# Side-chain changes in a minibinder against an archaeal Brix domain protein

The binder covered a short helical stretch and neighbouring loops on a probable Brix domain-containing ribosomal biogenesis protein from Archaea, a surface mixing hydrophobic and charged side chains. All structures and binding outcomes here were estimated by computation, and none was measured.

Target sequence: MQVLTTSRKPGRKTRRFAKVLARFFNWKYVNRGKLSLEDLAGIAERFWIISEVKGNPAILNLYERGEKTLEVSFTLSNVNKIKMDDSPAVFKGKAPIDPLVFGAIPQTKAGLKLTRKVEFRKKVVVKGDEWLFFYDDEMLFKLRILKISRSSR

Starting binder, 94 residues: DKELEKFIDKLIQRVIKAIKKDNLDDLKSFYRKLRKEGAEFVKDMDKSDINDKTAAFILLAWIALLYLLKKKIKKLAKDDGDDVDEFFKEFEDQ

At the start, the binder's helix 1 met target T108 through L114, while helix 3 reached from target D86 and P88 across to V118, E119 and F120. Each candidate was built from the parent, meaning the best design up to that point, and compared with it.

## 1. Y67P

In silico, Y67P left affinity about the same, and the parent stayed. In helix 3, the tyrosine had hydrogen-bonded to target D86 and rested on S87 and P88, whereas proline only grazed D86 and P88. The binder shifted, and its D9 took over hydrogen bonds to target T108 and the A110 backbone from E5. That rearrangement may have compensated.

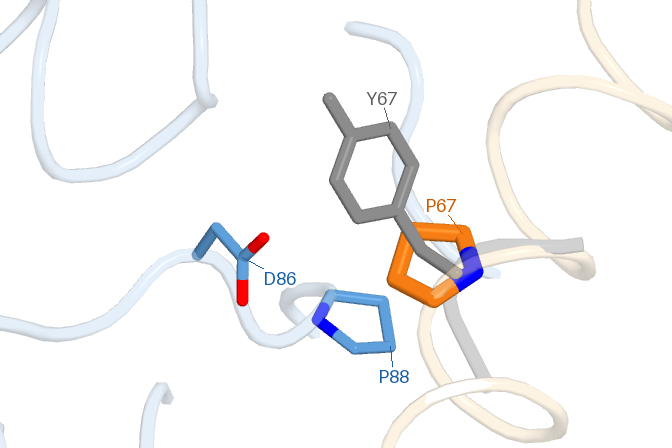
Y67P near target D86 and P88, with the old binder laid onto the new pose, the old side chain gray, the new one orange and target residues blue. The close-ups each come from a single predicted structure, whose polar contacts are dashed; a bond that most other predictions lack is treated as absent in the text.

## 2. K53V and F57T

Predicted binding strength for K53V with F57T was far lower than the parent's. On helix 3, K53 had lain against target L100, and F57 had covered P106, A110 and G111. No reliable binding pose emerged. Losing the aromatic ring could have uncovered that patch, but the two changes were not separated.

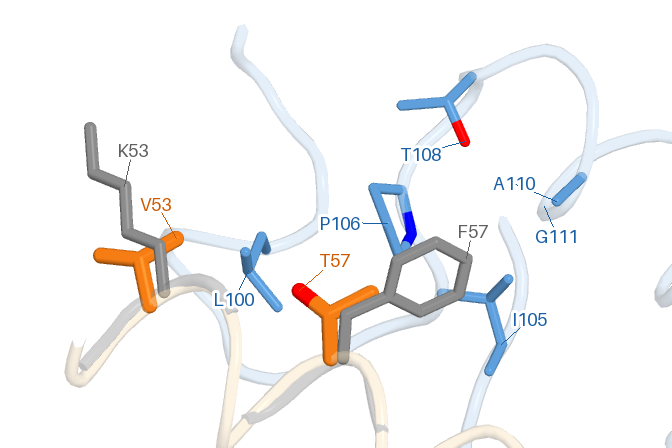
K53V and F57T laid onto the parent's pose, near target L100, P106, A110 and G111.

## 3. I16P and K53V

The pairing of I16P and K53V was probably a much worse binder, by prediction. No dependable pose was found. Binder I16 had only brushed target K117, but proline could have disrupted helix 1, and valine may have been too short to reach target L100. K53V was never tested alone, so its share remained unknown.

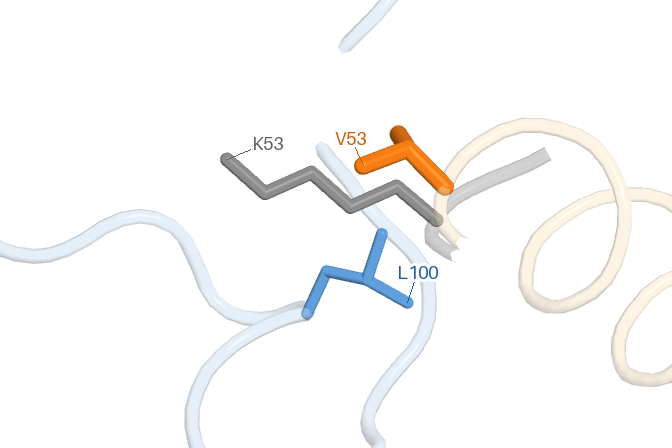
K53V laid onto the parent's pose beside target L100.

## 4. L65V and Y67W

Seemingly, L65V with Y67W had far lower computed affinity than the parent. Valine in helix 3 hardly reached target L114, which leucine had packed against. Tryptophan lay on target D85, S87 and P88 but lacked tyrosine's hydrogen bond to D86. Farther away, binder E5 lost its hydrogen bonds. Either change could have contributed.

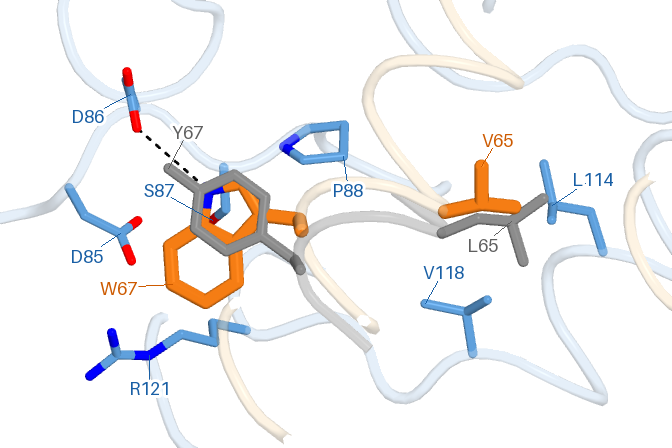
L65V and Y67W with target D85, D86, S87, P88 and L114.

## 5. I8Q and D9W

Bottom line on I8Q with D9W: much poorer predicted binding. In helix 1, I8 had packed against target A110 and D9 had formed a salt bridge with K113. The variant could not be placed with confidence, plausibly because a hydrophobic contact turned polar just as a charge partner disappeared.

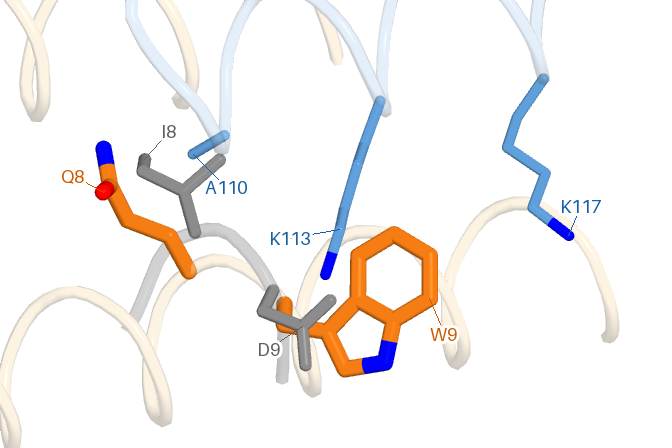
I8Q and D9W near target A110, K113 and K117.

## 6. I12W

In silico, I12W lowered affinity sharply. Isoleucine in helix 1 had nestled against target K113 and L114, while tryptophan touched K117 instead. Binder E5 also lost its hydrogen bonds to target T108 and the K109 and A110 backbone. The large ring probably fitted poorly between the helices and disturbed their alignment.

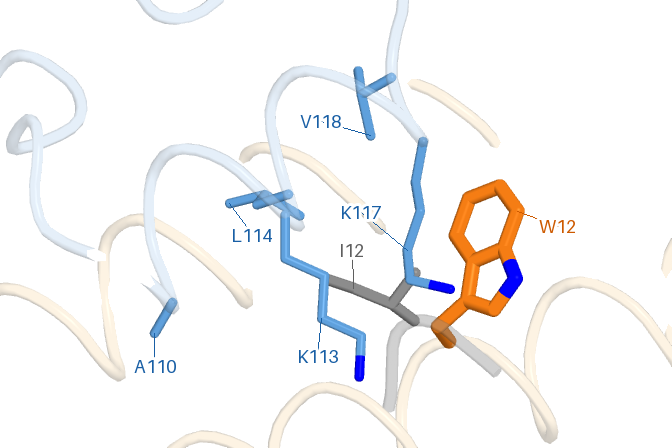
I12W beside target K113, L114 and K117.

## 7. A64L and L65D

Modelled binding strength for A64L with L65D fell far below the parent's, with no trustworthy pose. In helix 3, A64 had touched target L114 and F120, and L65 had touched L114. Leucine may have crowded alanine's space, and aspartate would have put a charge against a hydrophobic surface.

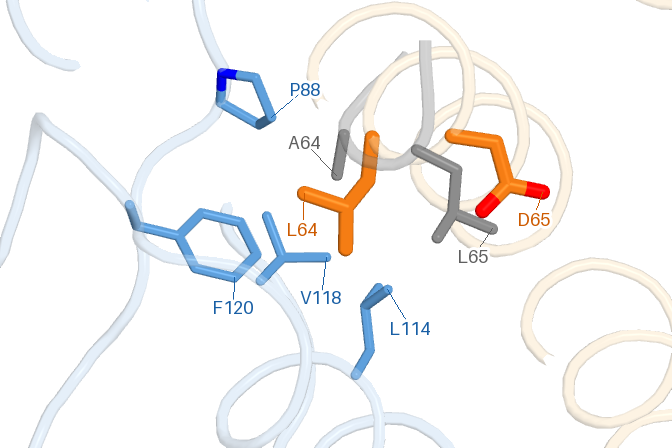
A64L and L65D laid onto the parent's pose, near target L114, V118 and F120.

## 8. E5F and F57M

E5F with F57M came out as a probably much weaker binder in the modelling. No convincing pose remained. Phenylalanine could not have made binder E5's side-chain hydrogen bonds to target T108, K109 and A110, and methionine lacked the flat ring that had covered P106, A110 and G111. Either loss might have been responsible.

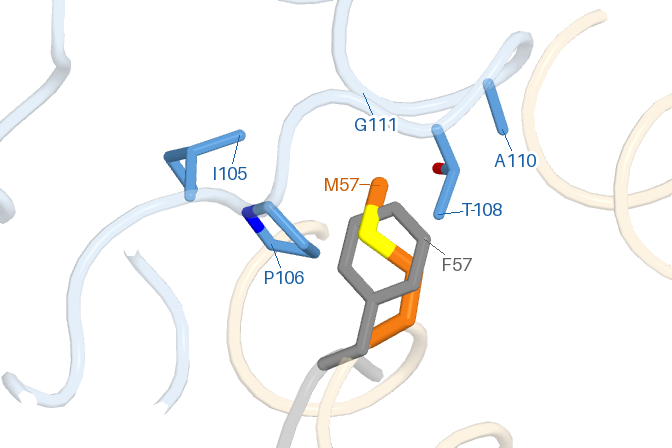
F57M near target P106, A110 and G111.

## 9. L65I

Even L65I seemingly had far lower predicted affinity than the parent. Isoleucine still packed against target L114, so the local contacts did not explain the drop. Binder E5 again lost its hydrogen bonds, suggesting that branching close to the helix 3 backbone may have altered how the binder sat.

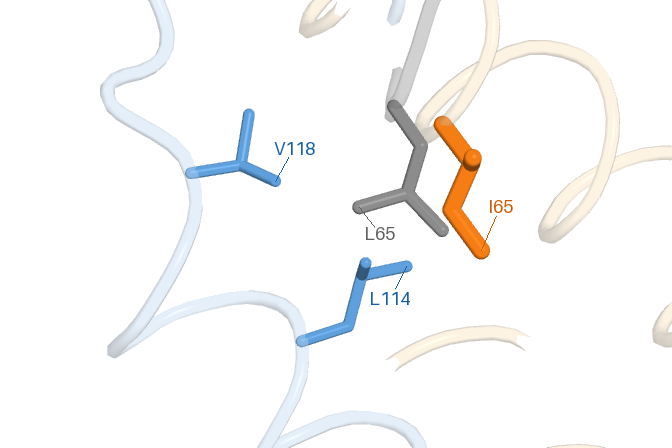
L65I beside target L114 and V118.

## 10. L68H

Bottom line on L68H: improved predicted binding, making it the new parent. Histidine in helix 3 rested on target V118, as leucine had. Binder Y67 gained packing against target D86, while A64 lost touch with L114. A polar ring may have suited this spot near target K117 and E119, though the contacts offered no clear explanation.

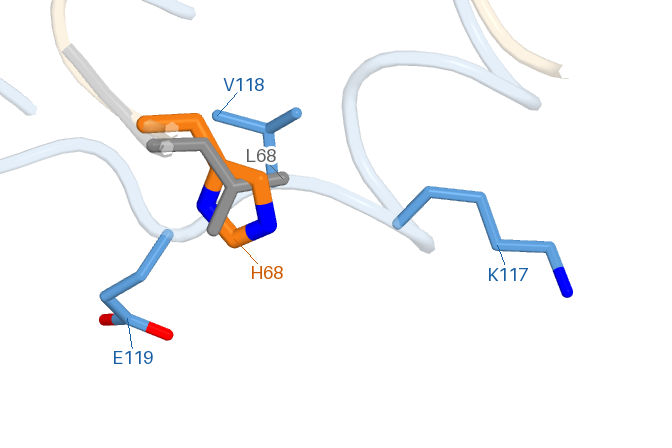
L68H among target K117, V118 and E119.

## 11. I63M

In silico, I63M did not appreciably alter affinity, and it was not kept. Isoleucine in helix 3 had packed against target P88, whereas methionine only skimmed D86 and P88. This suggested that close packing there contributed little.

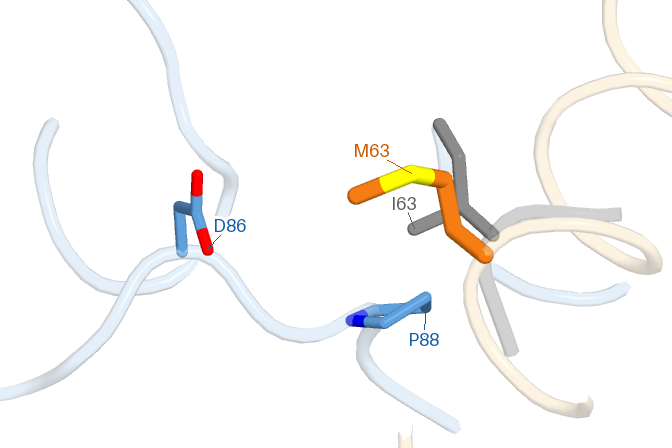
I63M near target D86 and P88.

## 12. E5Y and I12S

Predicted binding strength for E5Y with I12S was lower than the parent's. Tyrosine packed along target K109, A110 and K113 and hydrogen-bonded to K113, but gave up glutamate's bonds to T108 and the nearby backbone. Serine traded isoleucine's packing on target K113, L114 and K117 for a hydrogen bond to K117, which also gained a salt bridge with binder D9. The new polar contacts apparently did not repay the combined losses.

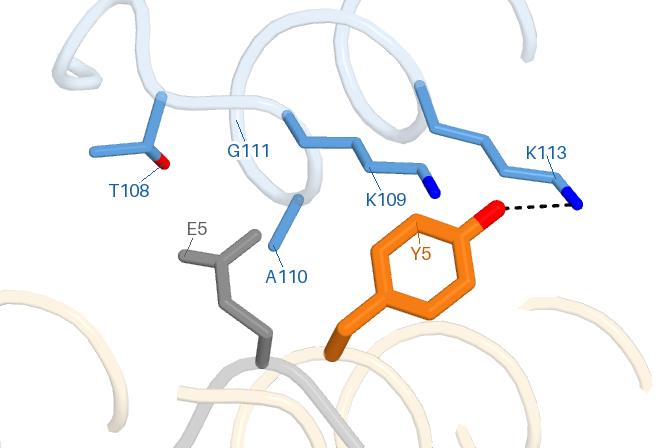
E5Y with target T108, K109, A110 and K113.

## 13. Q13D and W62Y

Q13D with W62Y was probably a better binder, by prediction, and became the parent, retaining L68H. In helix 1, glutamine had scarcely met target K113, whereas aspartate formed a salt bridge with it. Position 62 in helix 3 had no consistent target contact before or after. The charge pairing was the more obvious explanation, but neither change was tested alone.

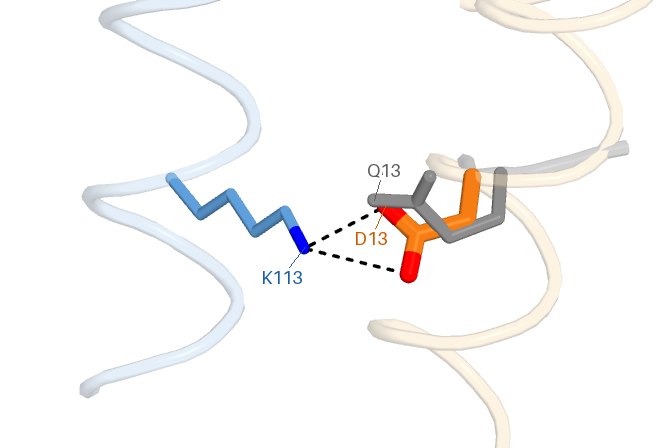
Q13D beside target K113.

## 14. A56M and A64S

Seemingly, A56M with A64S matched the parent's computed affinity, so neither was adopted. In helix 3, methionine packed against target L100, which alanine had barely reached. Serine kept the contact with target F120 and added L114. The extra contacts brought no evident benefit.

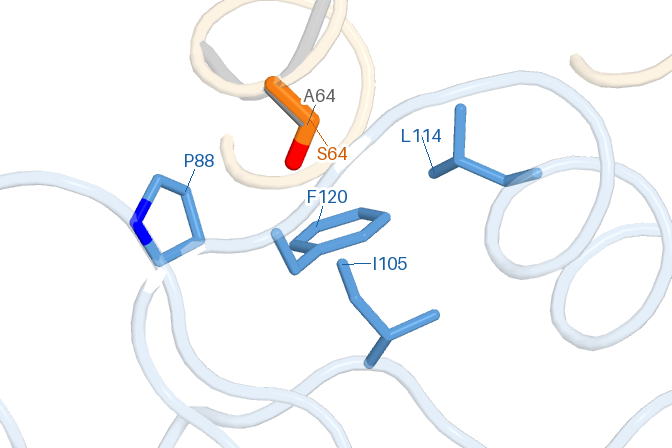
A64S near target P88, I105, L114 and F120.

## 15. A64S

Bottom line on A64S alone: predicted binding was essentially unaffected, and the parent stayed. Serine again touched target L114 as well as F120, so this position appeared to tolerate a small polar group. The result also implied that A56M had added little.

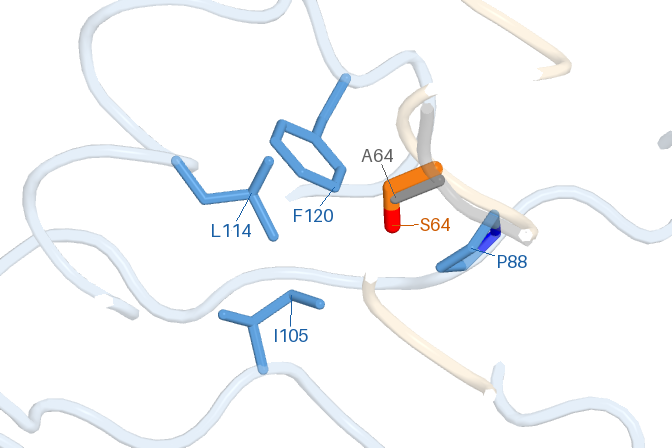
A64S on its own, with target L114 and F120.

## 16. K71R

In silico, K71R left affinity roughly unchanged and was not carried forward. Arginine in helix 3 preserved the salt bridge with target E119, and binder H68 gained packing and a hydrogen bond to that residue's backbone. However, arginine also lay against the positively charged target R121, and repulsion may have cancelled those gains.

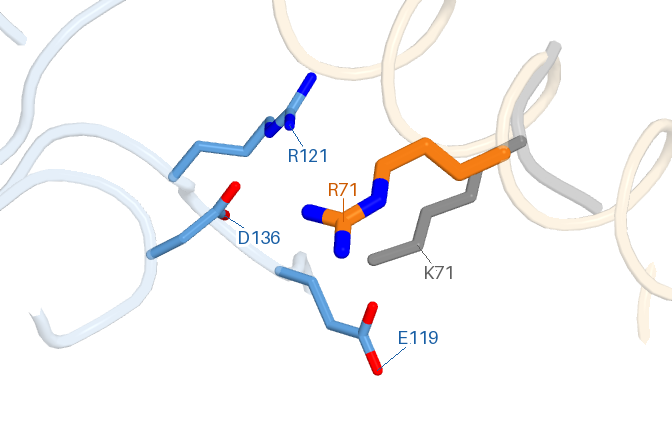
K71R among target E119, R121 and D136.

## The best design and what this target wants

The best design came from candidate 13. It carried Q13D, W62Y and L68H and was predicted to bind better than the start, with a confidently modelled interface.

Final binder: DKELEKFIDKLIDRVIKAIKKDNLDDLKSFYRKLRKEGAEFVKDMDKSDINDKTAAFILLAYIALLYHLKKKIKKLAKDDGDDVDEFFKEFEDQ

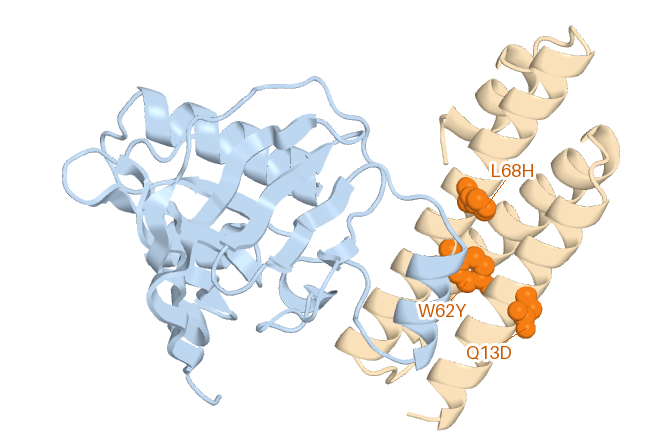
The whole final complex, with the target pale blue, the binder pale orange and the side chains that differ from the start as orange spheres.

On binder helix 1, the predictions favored glutamate at 5 for hydrogen bonding around target T108, isoleucines at 8 and 12 against target A110 and K113/L114, and aspartates at 9 and 13 facing target K113.

On helix 3, they favored lysine at 53 along target L100, phenylalanine at 57 over P106 and G111, a small residue at 64 beside F120, and leucine at 65 against L114. Histidine was preferred to leucine at binder position 68, and either lysine or arginine served at 71 opposite target E119. Binder L60 lay against target G103 through I105 but was never varied, while positions 56, 63 and 67 each tolerated a substitution.

The clearest changes to avoid were tryptophan at binder position 12 and isoleucine at 65, each damaging alone in the predictions. Evidence against changing binder positions 5, 8, 9, 53 and 57, enlarging 64, or placing proline at 16 came only from paired changes and was less certain.